# Side-chain replacements in a minibinder against a streptococcal universal stress protein

The target is a universal stress protein from Streptococcus.

Target sequence: MTQKYENIMVAVDGSHESELAFEKGVNVALRNGSRLTIAHVIDTRALQSVSTFDADVYEDLQEDAKKLTAELKEKAQKSGIKYVDIVIEMGNPKTLLAIDIPEEHKVDLIMVGATGLNAFERLLVGSSSEYILRHAKVDLLVVRDPEKTL

Starting minibinder sequence: ESRVIIKRAFRLDDKFFAEIYDERDPDVHLIKRITEDEFRTIIALSSHPEELNIFASKLAENVFPPN

Co-folded model of the target and the binder:
């Protein structure tokens, strides 16, 4: 009774694991009477390496993100969450999810899939979880898809 | 009656953390930022597993499904 989260963020990317994280996040938000922030980051680092600069590609990615997050918002509202916000950003997922979005939206719990969190481990200094823990000021809930261990 | 388990407690720079999970859903882990006093309590309770599980349940209140 001493801990109650007020705004829970779920990072979504369309993967099955992020969908599991979303479902768990809705249930945690209900238990806390929390707002829910659905966050999606369009990772522009990969787009910069191809150097196409096609405006249609960027617009397609944004439209896909809007469809994904709108569908998830509807699911969360049907489950009983009163206040659901959508945040779609373009840029570096790690800094946006760990710092910028949580600070701007006053998030106090971050929900992520373990695969998305661990994907950067080999490419960065230490693990991606260390980056989030060093820079974020909030608790982290990591969801792993049990079927991926097969 | 599930147990809430502290998998580990650790320090990173000037911050303290506990990794906590519920036996009913071991694929979902909470990494909770804790105070230094809470960290010392976990260490002190390491030889008292029933008291440690009660403390873990308090740290993870409202995160895992109720019993």

All structures and binding outcomes here are predictions from a modeled interface, not measurements.

## Round 1: E61D and N62Q

In the starting design, which is the initial reference, binder loop residue E61 grazes target M1, T2 and Q3. Its neighbor N62 hydrogen-bonds to the backbone of target Q3 and, through its own backbone, to target N32. Together, E61D and N62Q are predicted to impair binding and are dropped. Q62 keeps both bonds and adds packing against target Q3 and Y5, while D61 stays peripheral, so the contacts do not explain the loss.

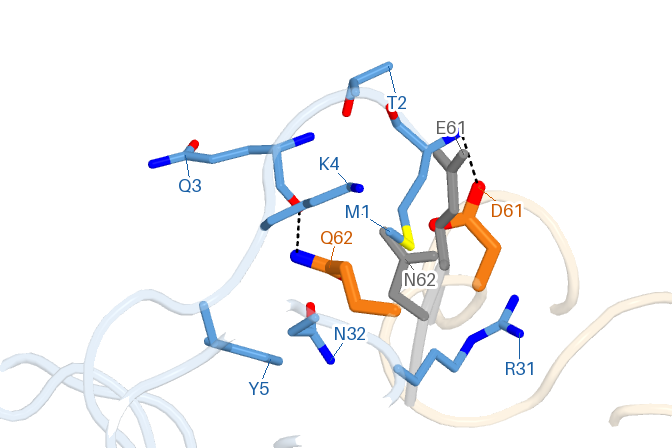
E61D and N62Q, with old side chains in gray, new ones in orange, and target residues including T2, Q3, Y5 and N32 in blue. These views use one predicted model apiece and draw its polar contacts as dashes; the description keeps to bonds found in a majority of the models.

## Round 2: D25S and I31V

Binder loop residue D25 forms a salt bridge with target K24, and I31, in binder strand 3, packs against target L140 and pairs with its backbone. The variant carrying D25S and I31V comes out behind in the prediction and is set aside. V31 keeps the backbone bond but packs against target L133 instead, and S25 scarcely reaches K24. The lost charge pair, the smaller hydrophobic side chain or both may be responsible.

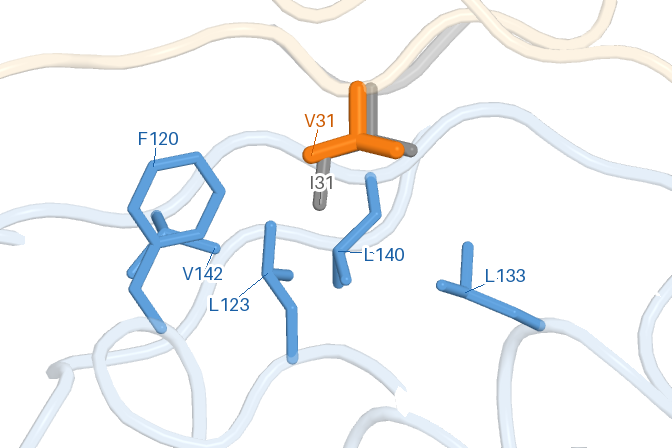
I31V beside target F120, L133, L140 and V142.

## Round 3: V28M and K32R

In strand 3, binder V28 rests on target K24, L141 and V143, while binder K32 packs and forms a salt bridge with target D139. V28M with K32R is predicted to be neutral, and the reference stands. M28 adds contact with the target's V28, whereas R32 keeps the packing but loses the salt bridge. The effects may cancel, or both may be small.

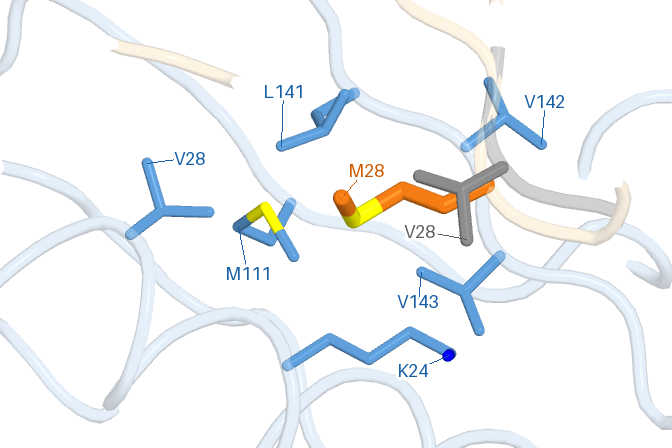
Binder V28M with target K24, V28, L141 and V143.

## Round 4: K15W and H29Y

K15, in binder strand 2, hydrogen-bonds to the backbone of target L133 and R134, and H29, in strand 3, pairs with the backbone of target V142. K15W and H29Y are predicted to be tolerated together but are not adopted. W15 has no persistent target contact, while Y29 retains the backbone bond and packs against V142, possibly offsetting that loss.

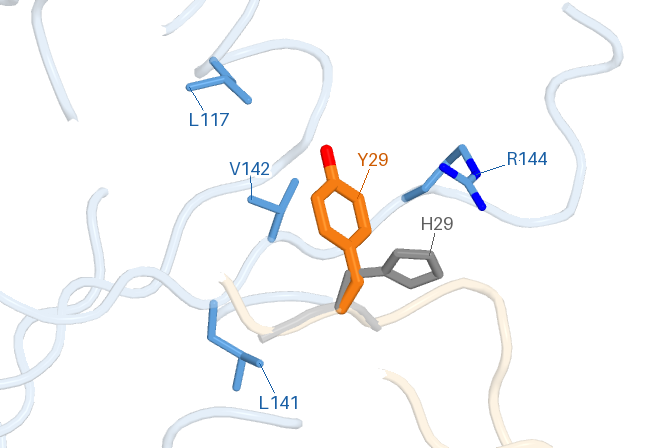
H29Y near target L117, V142 and R144.

## Round 5: F17L and D25E

Binder F17, in strand 2, lies against target L133, and binder D25 pairs with the charge of target K24. Combining F17L with D25E is predicted to improve binding, and this variant becomes the reference.

E25 keeps the salt bridge, while L17 only brushes L133. Binder R33 gains a hydrogen bond to the backbone of target A136 and packing against target K137 and V138, although binder F10 and K32 lose their packing against L133 and D139, respectively. The longer acid may reach K24 more comfortably, or the smaller leucine may let the binder settle differently; neither replacement can be credited alone.

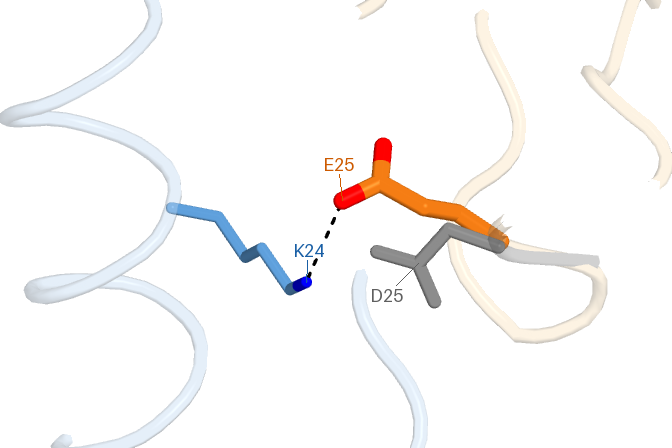
D25E opposite target K24.

## Round 6: I31F

Binder I31 now touches target L133 and L140 and shares a backbone hydrogen bond with L140. I31F is predicted to boost binding and is carried forward. The phenyl ring preserves these contacts and also reaches target F120 and V142. It probably fills this hydrophobic patch more completely than isoleucine, burying more nonpolar surface beside the paired strands.

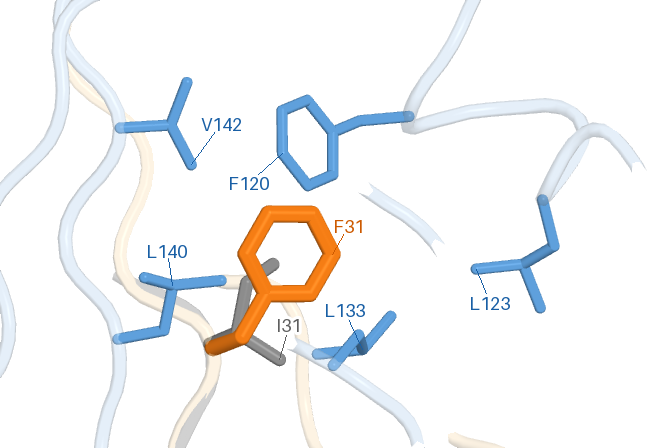
I31F among target F120, L123, L133, L140 and V142.

## Round 7: E1G and E61D

Binder E1 has no lasting contact with the target, whereas E61 in the current reference packs against target T2 and hydrogen-bonds to it. E1G with E61D comes out level in the prediction, so neither is kept. G1 is also free of stable contacts, and D61 merely grazes T2, suggesting that the T2 interaction contributes little.

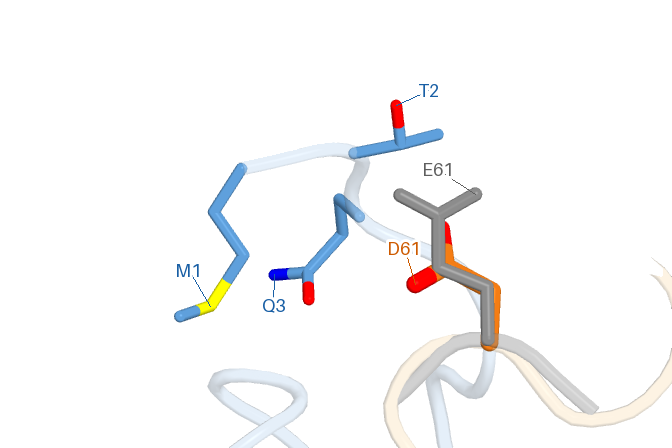
E61D beside target M1, T2 and Q3.

## Round 8: E19N and L30V

E19, in binder strand 2, makes no consistent target contact, and L30, in strand 3, sits against target L141. The E19N and L30V pair is predicted to be neutral, leaving the reference unchanged. N19 bonds to the backbone of target F120 and V30 still contacts L141, while binder K32 exchanges a hydrogen bond to target Q3 for one to Y5. Valine may cover L141 adequately, or the new bonds may mask a cost.

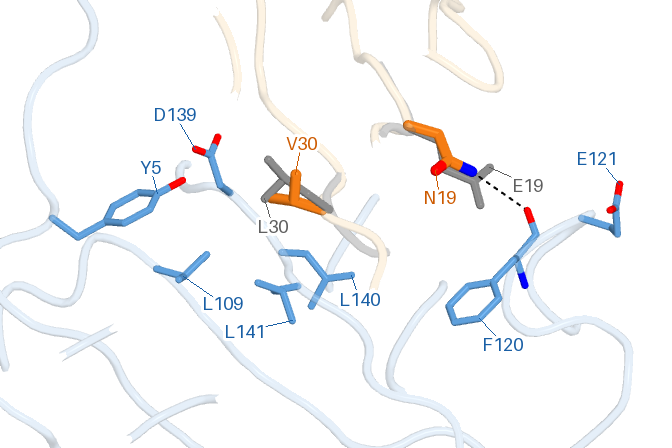
L30V and E19N with target Y5, L109, F120 and L141.

## Round 9: E61D

Binder E61, which bonds to and packs against target T2, is now shortened on its own. E61D is predicted to be tolerated but is not retained. D61 loses T2 and only skims target M1, so the T2 contact appears dispensable. This points to N62Q as the likelier liability in round 1, although the reference there is different.

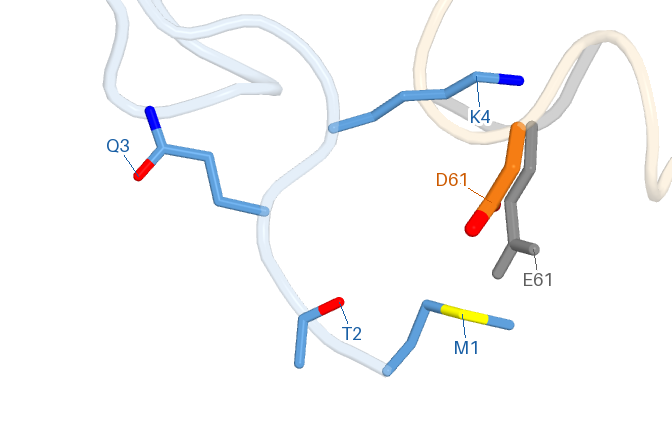
E61D near target M1, T2, Q3 and K4.

## Round 10: F31G and E61K

Binder F31 covers target F120, L133, L140 and V142, and binder E61 engages target T2. F31G with E61K is predicted to diminish binding and is discarded. G31 keeps only the backbone bond to L140, and K61 touches T2 without a hydrogen bond. Emptying the hydrophobic patch is the likely cause, perhaps compounded by glycine's low strand propensity, though the charge reversal may contribute.

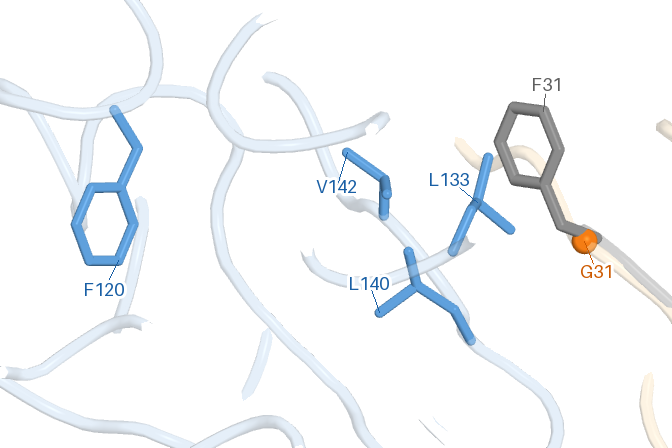
F31G facing target F120, L133, L140 and V142.

## Round 11: P26Y and F31H

Binder loop residue P26 has no regular target partner, while F31 occupies the hydrophobic patch. In the prediction, P26Y with F31H comes out behind the reference, which is kept. Y26 hardly meets target T149, and H31 contacts target L133 and L140 but not F120 or V142. Binder D27 also loses its salt bridge to target R144. A smaller, more polar ring plausibly suits the patch less well, but removing the proline could also unsettle the loop.

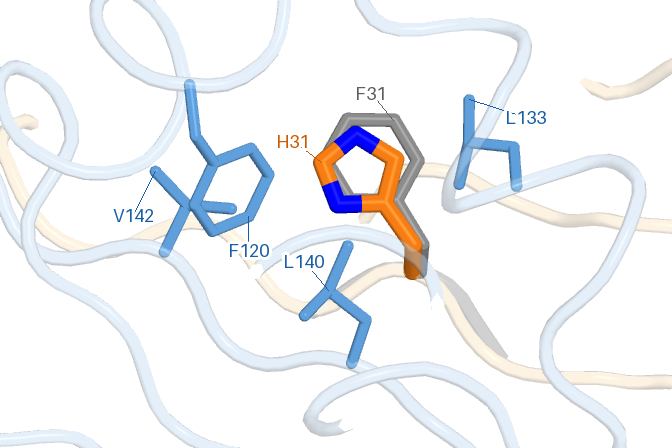
F31H with target F120, L133, L140 and V142.

## Round 12: R8Y and E19D

R8, in binder strand 1, hydrogen-bonds to the backbone of target F120, and binder E19 has no stable contact. R8Y and E19D are jointly predicted to be neutral and are not carried forward. Y8 packs against target E121 instead, and D19 remains unengaged. One modest contact seems to substitute for another.

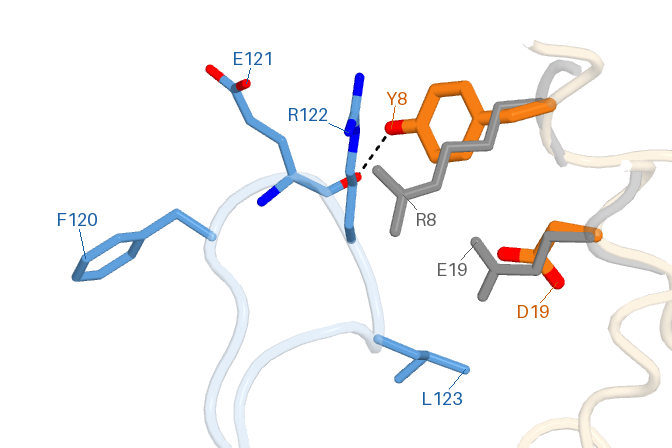
R8Y and E19D alongside target F120, E121, R122 and L123.

## Round 13: L30A

Binder L30 leans on target L141 from strand 3. Trimming it with L30A is predicted to be deleterious, so leucine stays. A30 still touches L141, but nearby contacts rearrange: among other shifts, binder V63 loses its backbone bond to target R31 and binder K32 moves from target Q3 to Y5. A methyl group probably buries too little of L141, whereas the valine of round 8 may retain enough bulk.

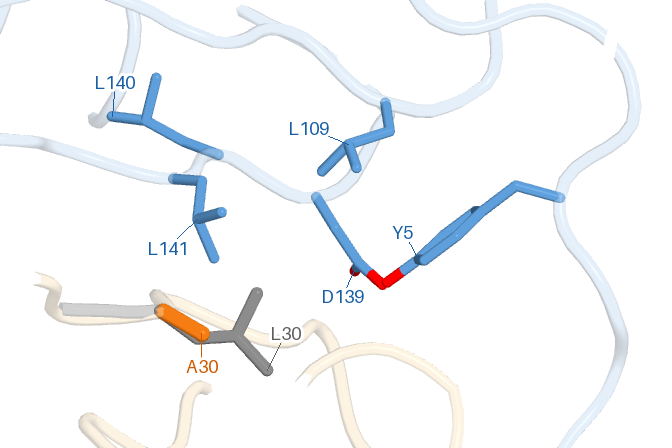
L30A near target Y5, L109 and L141.

## Round 14: N62I

Binder N62 hydrogen-bonds to the backbone of target Q3 and uses its own backbone to bond to target N32. N62I is predicted to impair binding and is rejected. Isoleucine packs against target Y5 and N32, but both bonds disappear. Glutamine keeps them in round 1 and that variant still falls behind, so asparagine's size may matter as well as its polarity.

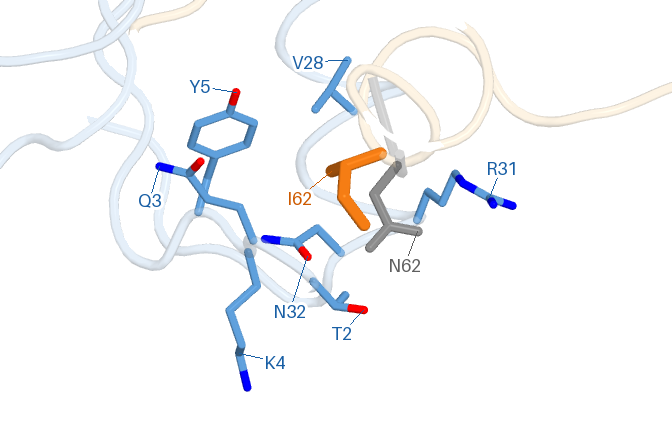
N62I among target Q3, Y5, R31 and N32.

## Round 15: V63Y

Binder loop residue V63 packs against target L141, and its backbone bonds to target R31. V63Y is predicted to be severely damaging, and valine is retained. Y63 makes the same contacts, and only the bond from binder K32 to target Q3 is lost. That bond also vanishes in neutral variants, so the contacts do not account for so large a drop. One possibility is that the site has too little room for an aromatic ring.

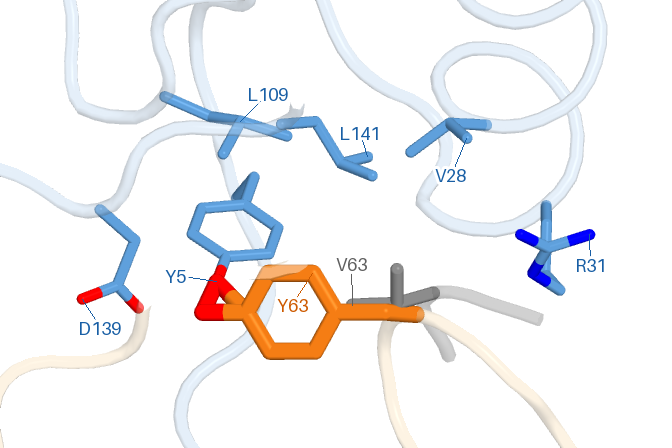
V63Y with target Y5, V28, R31, L109 and L141.

## Round 16: F64L

Binder loop residue F64 makes only glancing contact with target R31. F64L comes out behind in the prediction and is not kept. L64 is similarly peripheral, but binder P65 no longer packs against R31, and nearby hydrogen bonds shift. The phenylalanine may act indirectly by holding the binder's C-terminal loop in position.

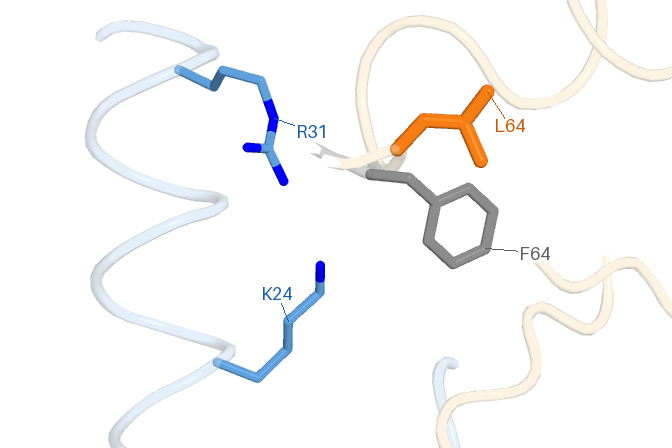
F64L beside target K24 and R31.

## Round 17: D27E and F31E

Binder loop residue D27 packs against target R144 and P146 and forms both a backbone bond and a salt bridge with R144. Binder F31 fills the hydrophobic patch. D27E with F31E is predicted to diminish binding, and the reference holds. E27 loses the salt bridge and the P146 contact, while E31 loses target F120 and V142. Placing a carboxylate among nonpolar side chains is probably costly, though the two effects are not separated.

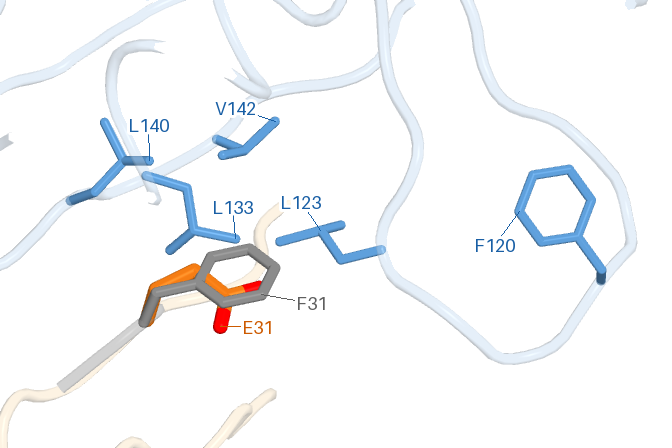
F31E amid target F120, L123, L133, L140 and V142.

## Round 18: D27N and R33K

Binder D27 engages target R144 and P146. R33, in binder strand 3, bonds to the backbone of target A136 and K137, packs against K137 and V138, and bonds through its own backbone to target D139. D27N with R33K is predicted to be tolerated but is not adopted. N27 trades the salt bridge for another hydrogen bond to the R144 backbone, and K33 loses only the A136 bond. These conservative replacements seem to preserve enough of the polar network.

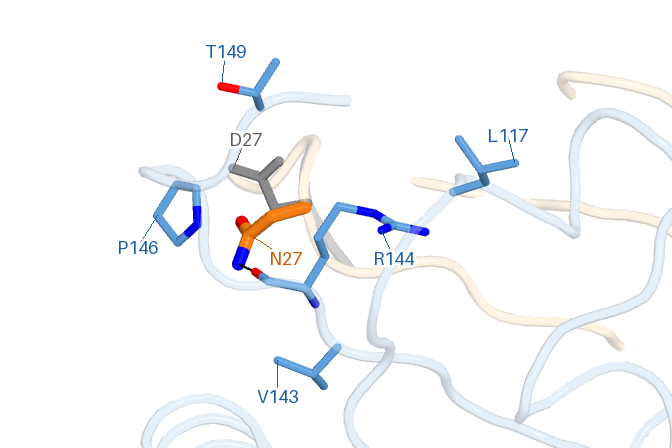
D27N near target V143, R144 and P146.

## The final design

The best design is the reference from round 6, which carries F17L, D25E and I31F. It comes out far ahead of the starting design in the prediction, and its interface is modeled with confidence.

Final sequence: ESRVIIKRAFRLDDKFLAEIYDEREPDVHLFKRITEDEFRTIIALSSHPEELNIFASKLAENVFPPN

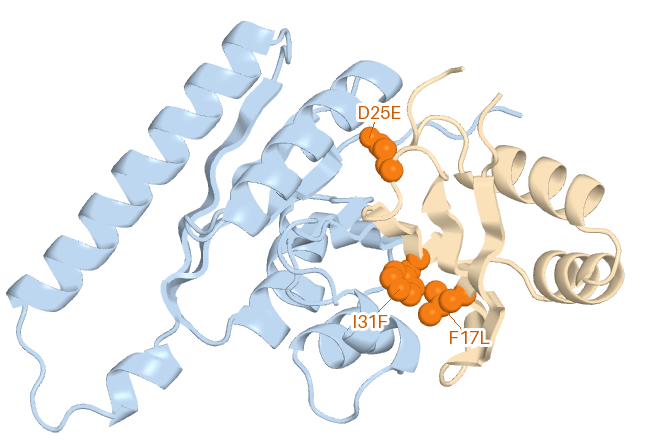
The final complex, with the target in pale blue, the binder in pale orange, and the side chains changed by F17L, D25E and I31F as orange spheres.

## What this target wants from a binder

The predictions favor a binder strand that pairs with the target's strand, with backbone bonds from binder positions 27, 29 and 31 to target R144, V142 and L140. The clearest side-chain preference is phenylalanine at binder position 31, spanning target F120, L133, L140 and V142. Around target L141, they favor a medium aliphatic residue at binder position 30 and a compact valine at 63, flanked by N62 and F64.

Glutamate at binder position 25, facing target K24, is favored in combination with leucine at 17. Binder L12 and D13 also contact the target helix around R134, but their importance is untested. Binder positions 1, 8, 15, 19, 27, 28, 29, 32 and 33 accept certain paired replacements without predicted gain, and position 61 accepts aspartate alone.

The predictions argue most strongly against tyrosine at binder position 63, and also against alanine at 30, isoleucine at 62 and leucine at 64. Small, polar or charged residues at 31 appear unfavorable too, although that evidence comes from paired replacements.